# Designing an antibody Fv against replication activator protein Pra

The target was replication activator protein Pra, or possibly one domain of it. Its binding site lay mainly on beta strands, where exposed methionines and other nonpolar side chains were bordered by polar groups. All structures and binding effects described here were predicted, and none was measured.

Target sequence: MAMTRIPVRILDTTIGIVGTLPEQRYVDMEKTQESKDRDTGERLFHVTVMLMEDGRAEMMRITVPESGLPNGLQIGSVVRPVDLFATPWARINNGNLSDGVAYRAKSLDLATPPAPAAQPAASTESKKAA

Starting binder: VH: EVQLVQSGAEVKKPGESLKISCKGSGYSSTNLIIGWVRQMPGKGLEWMGIIFVDYSLSRYSPSFQGQVTISADKSITTAYLQWSSLKASDTAMYYCARYFFYEGFQYWGQGTLVTVSS VL: DIVMTQTPLSSPVTLGQPASISCRSSQSLPQSNGKVPLSWLQQRPGQPPRLLIYDASNRFSGVPDRFSGSGAGTDFTLKISRVEAEDVGVYYCMQLSALPFTFGGGTKVEIK

Computed backbone of the complex, before any changes:
């Protein structure tokens, strides 16, 4: 059964800040079967990022194949997901519903942080208020 | 031990400006992320915003956007919270806290009491 | 914004007895490998907040094992198995899944 995959448009201003080092994805909770890309056979990894867009931000766990992990990826790295897809999921275990959205990207590309916003002029002028 | 030390208590009048500070010790980390939290007298905690110090990248709660400025000086591991024109309703305790992606806000400053009265 | 609702507002407890604090979110918090971006904080009288529990169930370093957290989705619980005098204070849940980060309204724990 094919699952619905929804392409996620990434704006030019969208950035992610890496919150975890890549963690290998497994099929099972006991981590006995590696999760692999169906087409390439590559190992799959999770990376959690704070994805920021237009003043909004969300913690997002993104699955990336091994070839999509950039060299030198560290906690705090700025990245942009490439070819990001969202797949809603739901399952029932012993009468308990679990649901969420699975995110998958072809890669996480290292990016340049945006320039800092201009500082308010008040810090320069208002220190004379005393 | 990692500590956050905030600047001392402030007594101000409405319309005055103010900049309070939060200085980290234990300078081994390059991923300094500082959040600011308000606690009005007798009330709960309110998240004001966060700054990713390495990038000078600030994000604000909508209730505080345009009301305060969060900034930092990476060279001295210090974050700032700043008002251009204080109101009496800004009277509160202000905390800074250090954010870690896995563990949340694990280290908190001692607080800076700001009193704004005519 | 994600609204966090705590119950009870006040929890007077006999010394040595358990306490249980509930926190509900207005929308489901994301789950990853059994981890949820939800923290529990303690604020003793006259002190800054301190972290007790992160990811809904993990005790922060130095937190006594009488504190435990559980829950997923929208419902979360902090338990103190045997309340001690030093546990008096206000307890807050906090979601960290989306900006703005938000706190619950707090639960005051006191010795009766």
């Amino acid at each position: 059964m094919a699952m619905t995959r929804i392409p996620v448009r990434i704006l030019d201003t969208t950035i992610g800040i890496v919150g975890t080092l890549p963690e290998q994805r497994y099929v099972d909770m006991e981590k006995t079967q590696e999760s692999k890309d169906r087409d390439t056979g590559e190992r799959l990894f999770h990376v959690t990022v704070m994805l920021m867009e237009d003043g909004r931000a969300e913690m997002m766990r993104i699955t990336v194949p091994e070839s999509g992990l950039p060299n030198g990826l560290q906690i705090g790295s700025v990245v942009r997901p490439v070819d990001l897809f969202a797949t809603p999921w739901a399952r029932i275990n012993n009468g308990n519903l679990s649901d969420g959205v699975a995110y998958r990207a072809k890669s996480l590309d290292l990016a340049t942080p945006p320039a800092p916003a201009a500082q308010p002029a008040a810090s320069t002028e208002s220190k004379k208020a005393a | 031990e990692v500590q956050l030390v905030q600047s001392g208590a402030e007594v101000k009048k409405p319309g005055e400006s103010l900049k309070i500070s939060c200085k980290g010790s234990g300078y081994s980390s390059t991923n300094l992320i500082i959040g600011w939290v308000r606690q009005m007298p007798g009330k709960g905690l309110e998240w004001m915003g966060i700054i990713f110090v390495d990038y000078s990248l600030s994000r604000y709660s909508p209730s505080f956007q345009g009301q305060v400025t969060i900034s930092a000086d990476k060279s001295i591991t210090t974050a700032y919270l700043q008002w251009s024109s204080l109101k009496a309703s800004d009277t509160a305790m202000y905390y800074c806290a250090r954010y870690f992606f896995y563990e949340g806000f694990q280290y908190w400053g001692q607080g800076t009491l700001v009193t704004v009265s005519s | 914004d994600i609204v966090m609702t705590q119950t009870p507002l006040s929890s007077p407890v006999t010394l040595g007895q358990p306490a249980s604090i509930s926190c509900r979110s207005s929308q489901s918090l994301p789950q990853s490998n059994g981890k949820v971006p939800l923290s529990w904080l303690q604020q003793r009288p006259g002190q800054p907040p301190r972290l007790l529990i992160y990811d809904a169930s993990n005790r922060f370093s130095g937190v006594p094992d009488r504190f435990s957290g559980s829950g997923a989705g929208t419902d979360f619980t902090l338990k103190i198995s045997r309340v001690e005098a030093e546990d008096v204070g206000v307890y807050y849940c906090m979601q960290l899944s989306a900006l703005p980060f938000t706190f619950g309204g707090g639960t005051k724990v006191e010795i009766k």

Numbering runs sequentially along each chain, not by an antibody scheme. Binder residues are marked VH or VL, and unmarked residues belong to Pra.

In the starting model, CDR-H2 lay against Ile17 and Met52, CDR-H3 covered Met50 and Met59, and CDR-L3 formed backbone hydrogen bonds with Ala57 and Met59. Each round mutated the best design so far, called the baseline, and was judged against it.

Round 1. After VH Phe52Gly, predicted affinity for Pra was far lower. The CDR-H2 phenylalanine had rested on Ile17 and Met52, and the variant had no reliable binding pose. Glycine probably left this hydrophobic patch uncovered and may also have loosened the loop. The mutation was dropped.

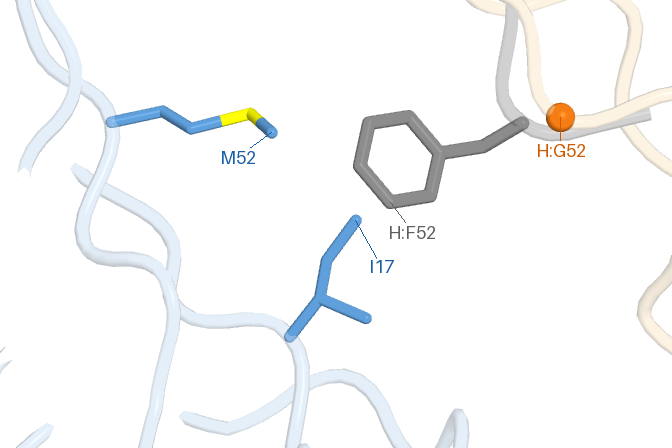
VH Phe52Gly is overlaid on the earlier pose near Ile17 and Met52, with the old side chain gray, the new residue orange and target residues blue. These views use one predicted model apiece and draw its polar contacts as dashes; a bond that most other predictions lack is treated as absent in the text.

Round 2. In the VL Ser32Leu variant, modelled recognition of Pra was about the same. This CDR-L1 position traded a hydrogen bond and packing with Arg61 for nonpolar contact with Met59, while VH Tyr102 and VL Asn33 gained hydrogen bonds to Thr48. Gains and losses seemed to cancel, and the baseline stayed.

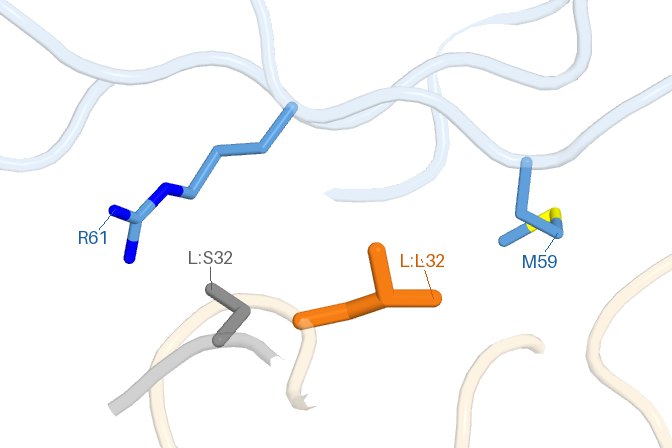
VL Ser32Leu is shown with Met59 and Arg61.

Round 3. With VH Tyr55Leu and VL Ser97Arg in place, the binder was predicted to fall far short of the baseline. The CDR-H2 tyrosine had touched Ile17, Val78 and Pro113 and hydrogen-bonded to the Gly76 backbone, while the CDR-L3 serine had paired backbone to backbone with Met59. The variant could not be placed confidently and was discarded. Either the lost ring or the bulky new charge could have been responsible.

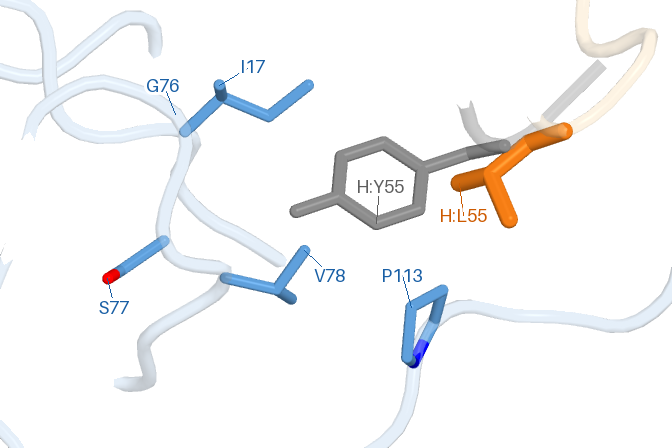
VH Tyr55Leu is overlaid on the earlier pose near Ile17, Gly76, Val78 and Pro113.

Round 4. The computed effect of VH Leu57Phe with VL Leu96Val was unfavorable. The VH leucine, in CDR-H2, had leaned on Met52, whereas the VL leucine, in CDR-L3, had only grazed Met59. No dependable pose emerged, and the effects of enlarging one side chain and shrinking the other could not be separated. Neither was kept.

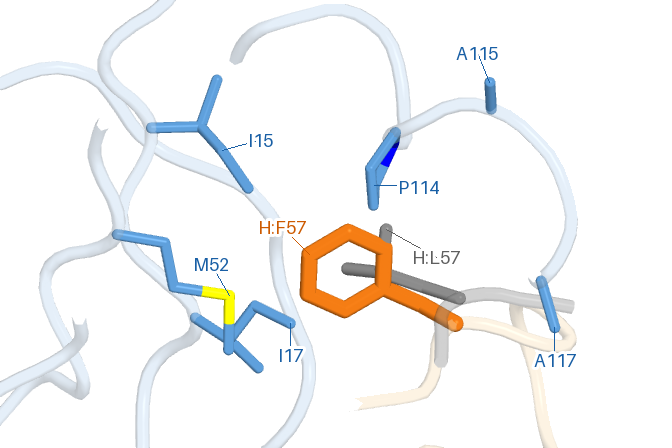
VH Leu57Phe is shown with Ile15, Ile17, Met52 and Pro114.

Round 5. After VH Tyr99Leu, expected affinity was lower. This CDR-H3 tyrosine had made only marginal contact with Met50 and Met59, yet replacing it left the pose uncertain. Such light contacts did not explain the loss, though the ring may have braced its own loop. Tyrosine stayed.

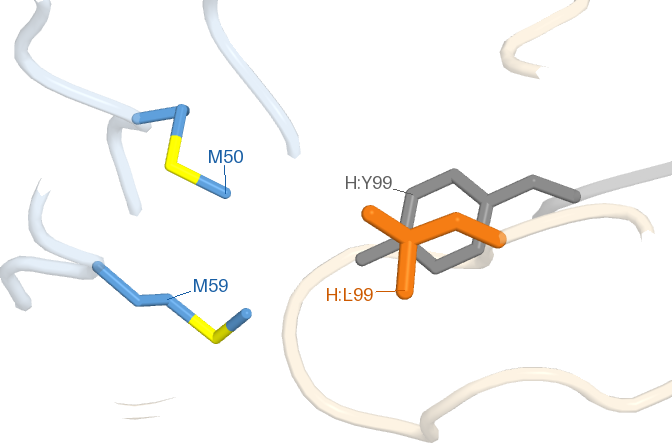
VH Tyr99Leu is shown with Met50 and Met59.

Round 6. In the VH Tyr55Lys variant, predicted recognition was poorer. No well-defined pose replaced the one in which tyrosine had spanned Ile17, Val78 and Pro113 and bonded to Gly76. A flexible, charged side chain probably suited this largely nonpolar surface less than a flat ring did, and it was rejected.

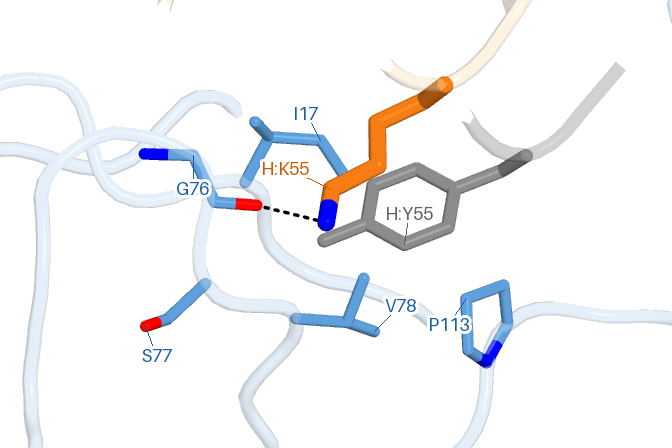
VH Tyr55Lys is shown with Ile17, Gly76, Val78 and Pro113.

Round 7. With VL Leu99Met in place, the binder was predicted to underperform the baseline by a wide margin. The CDR-L3 leucine had sat against Ala57 and shared a backbone hydrogen bond with it, but the variant's placement was unresolved. Methionine offers the same backbone groups, so leucine's branched shape may have been what mattered. Leucine was retained.

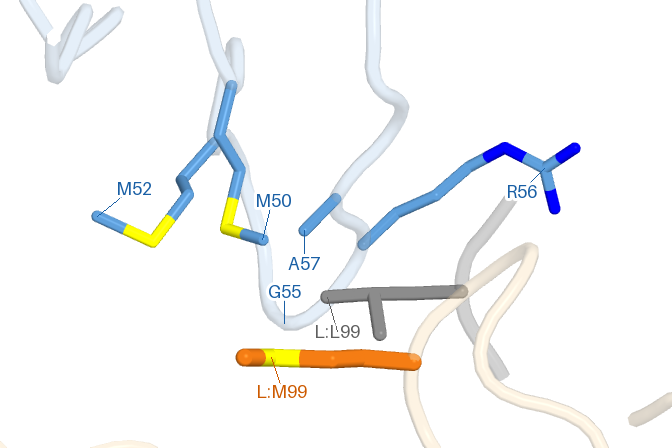
VL Leu99Met is shown with Met50, Met52 and Ala57.

Round 8. The modelled effect of VH Tyr55Val with VH Leu57Ser was strongly unfavorable. The pair removed the ring that reached Val78 and Pro113, its hydroxyl, and the leucine against Met52, leaving no trustworthy pose. CDR-H2 had probably lost too much nonpolar surface, though neither mutation could be blamed alone. Both were dropped.

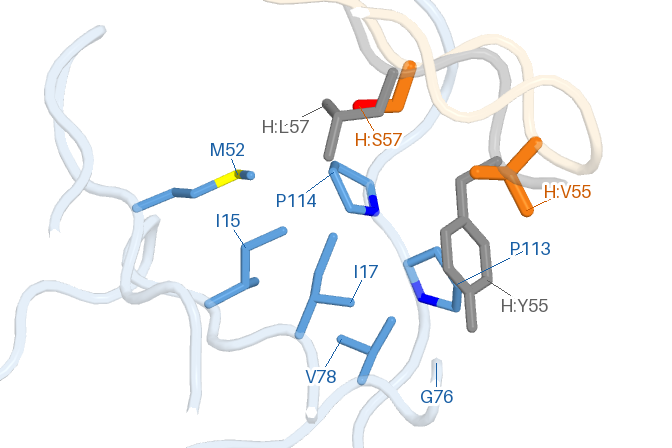
VH Tyr55Val and VH Leu57Ser are overlaid on the earlier pose near Ile17, Met52, Val78 and Pro113.

Round 9. After VH Tyr102Phe and VL Asn33Asp, predicted affinity was higher. The CDR-H3 ring, now lacking its hydroxyl, kept its contact with Thr20 and added Thr48. In CDR-L1, asparagine had only brushed His46 and Arg61, whereas aspartate lay against Arg61 and formed a salt bridge with it, despite the like charge of nearby Glu23. Better packing, charge pairing or both may have helped, and the double mutant became the baseline.

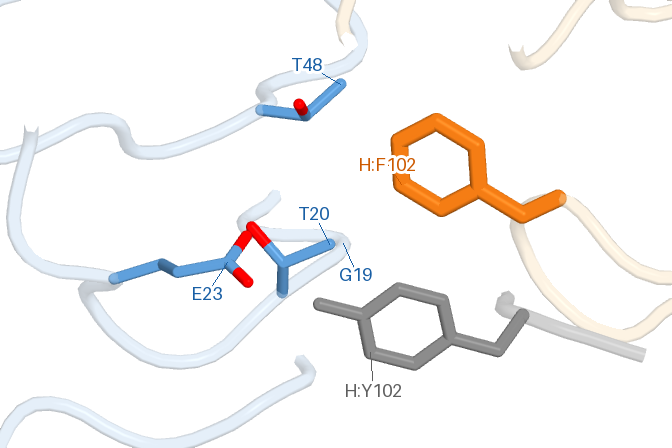
VH Tyr102Phe is shown with Gly19, Thr20, Glu23 and Thr48.

Round 10. In the VH Tyr55Asp variant, computed recognition was far poorer. The ring that had covered Ile17, Val78 and Pro113 was gone, and no convincing pose remained. Aspartate is short and costly to bury away from water, which likely made it a poor match here. The baseline was unchanged.

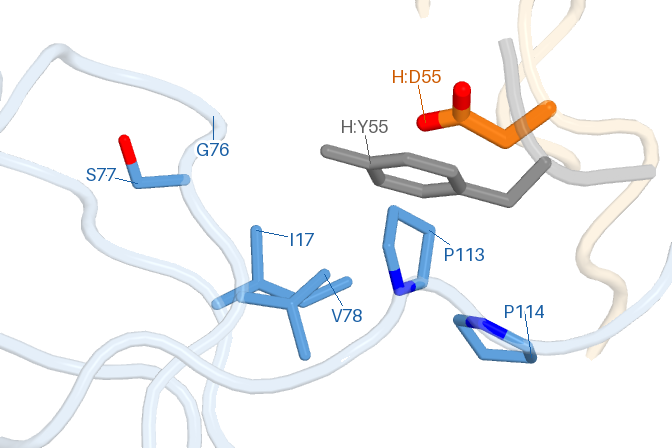
VH Tyr55Asp is overlaid on the earlier pose near Ile17, Gly76, Val78 and Pro113.

Round 11. With VL Asp33Tyr in place, the binder was expected to bind less well than the baseline. Tyrosine still touched Arg61 but lost the salt bridge. The pose shifted, and VL Gln31 gained hydrogen bonds to Pra's Ser98 and Asp99. The ring's bulk may have displaced the binder, so the lost charge need not have been the cause. The mutation was not kept.

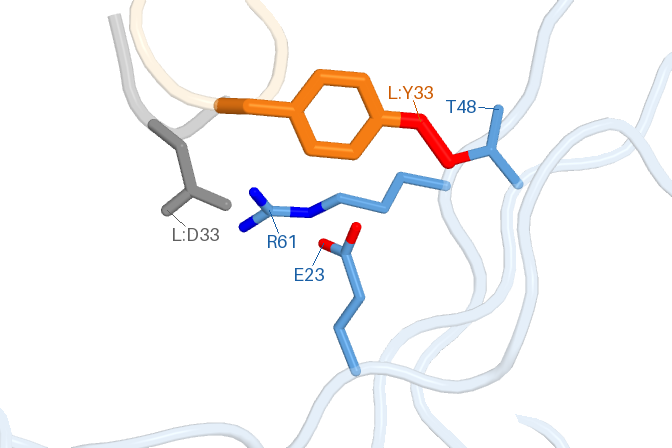
VL Asp33Tyr is shown with Glu23, Thr48 and Arg61.

Round 12. The predicted effect of VL Ser97Gln on binding was favorable. Glutamine preserved the backbone pairing with Met59 and added a side-chain hydrogen bond to that residue's backbone. New packing also appeared between VH Phe101 and Val18, VL Ala98 and Glu58, and VL Leu99 and Met50. The longer, neutral side chain probably seated CDR-L3 more snugly along the strand, and it joined the baseline.

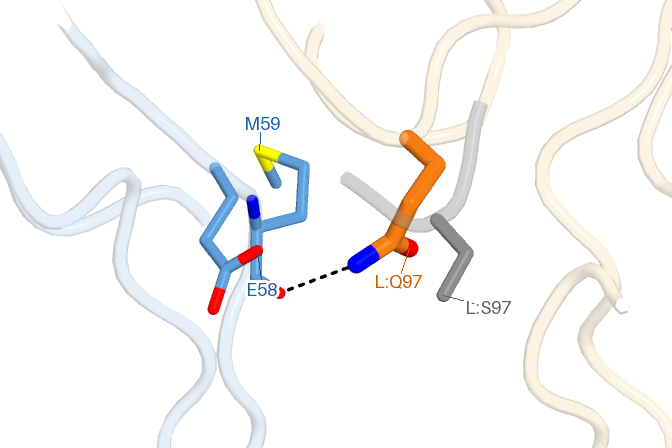
VL Ser97Gln is shown with Glu58 and Met59.

Round 13. After VL Ser32Leu and VL Asp33Gly, modelled affinity was higher. CDR-L1 gave up both its hydrogen bond and its salt bridge to Arg61, as leucine settled on Met59 and glycine scarcely reached the arginine. The leucine had made little difference in round 2, so glycine may have given it room or flexibility. However, the baseline had since changed, and glycine was never tested alone. Both were carried forward.

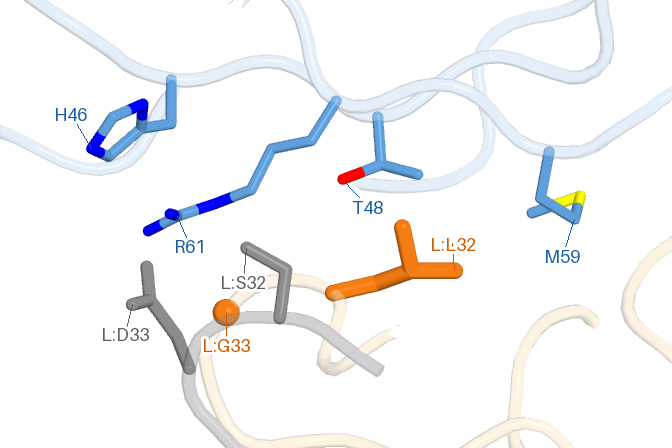
VL Ser32Leu and VL Asp33Gly are shown with His46, Thr48, Met59 and Arg61.

Round 14. In the variant combining VH Leu57Phe and VL Gln97Ser, predicted recognition was far poorer. Phenylalanine kept contact with Met52 and reached Pro114, while serine retained only the backbone pairing with Met59. The pose shifted, and VL Phe101 lost contact with Met50. Undoing round 12 plausibly contributed, as may the larger ring, but their shares were unknown. Both were rejected.

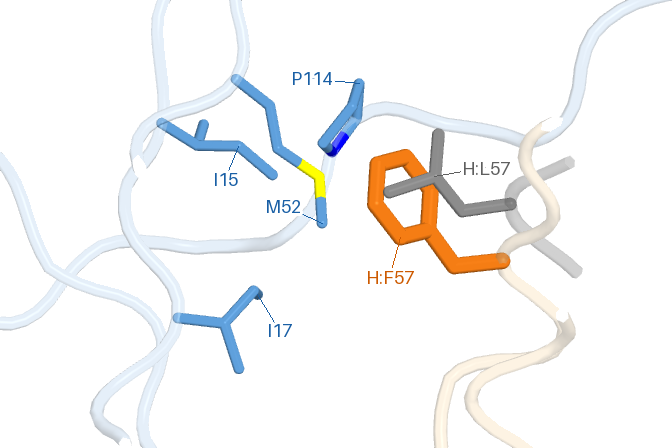
VH Leu57Phe is shown with Ile15, Ile17, Met52 and Pro114.

Round 15. With VH Tyr55Val and VH Phe101Glu in place, predicted binding fell far below the baseline's. The binder adopted a different pose, with valine on Ile17 and Met52 instead of the tyrosine's partners Gly76, Val78 and Pro113. The CDR-H3 phenylalanine had covered Ile17, Gly19, Met50 and Met59, whereas glutamate lay against Gln74. A charge facing the hydrophobic center, the lost tyrosine or both could have driven the move. Neither mutation was kept.

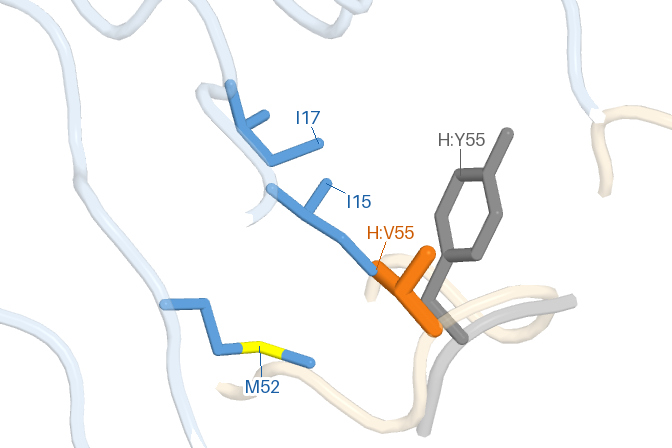
VH Tyr55Val is shown near Ile15, Ile17 and Met52, with the old binder overlaid on the new pose.

The best design came from round 13 and carried VH Tyr102Phe, VL Ser32Leu, VL Asn33Gly and VL Ser97Gln. It was predicted to bind far better than the starting design, and its interface was modelled with confidence.

Final binder: VH: EVQLVQSGAEVKKPGESLKISCKGSGYSSTNLIIGWVRQMPGKGLEWMGIIFVDYSLSRYSPSFQGQVTISADKSITTAYLQWSSLKASDTAMYYCARYFFFEGFQYWGQGTLVTVSS VL: DIVMTQTPLSSPVTLGQPASISCRSSQSLPQLGGKVPLSWLQQRPGQPPRLLIYDASNRFSGVPDRFSGSGAGTDFTLKISRVEAEDVGVYYCMQLQALPFTFGGGTKVEIK

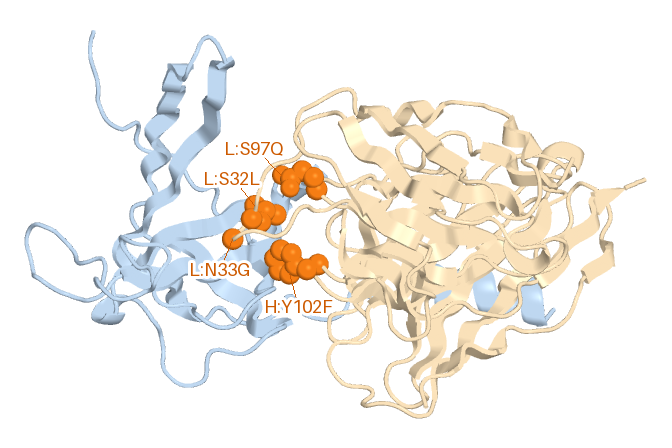
The final complex shows Pra in pale blue and the binder in pale orange, with side chains that differ from the start as orange spheres.

For this target, the predictions favored hydrophobic cover over Ile17, Met50, Met52 and Met59, edged by hydrogen bonds to Pra's backbone. Single mutations supported aromatic rings at VH Phe52, VH Tyr55 and VH Tyr99, a branched side chain at VL Leu99, and a neutral amide at VL Gln97. VH Leu57, VH Phe101 and VH Phe102 added nonpolar contact, though these positions were changed only in paired mutations. VL Phe101 against Met50 and the hydrogen bond from VH Asn31 to Ile75 went untested. In CDR-L1, VL Leu32 with VL Gly33 was preferred even to a salt bridge with Arg61. The predictions argued against stripping the CDR-H2 rings, placing a charge at VH position 55, putting a bulky ring at VL position 33, or treating methionine as a substitute for VL Leu99.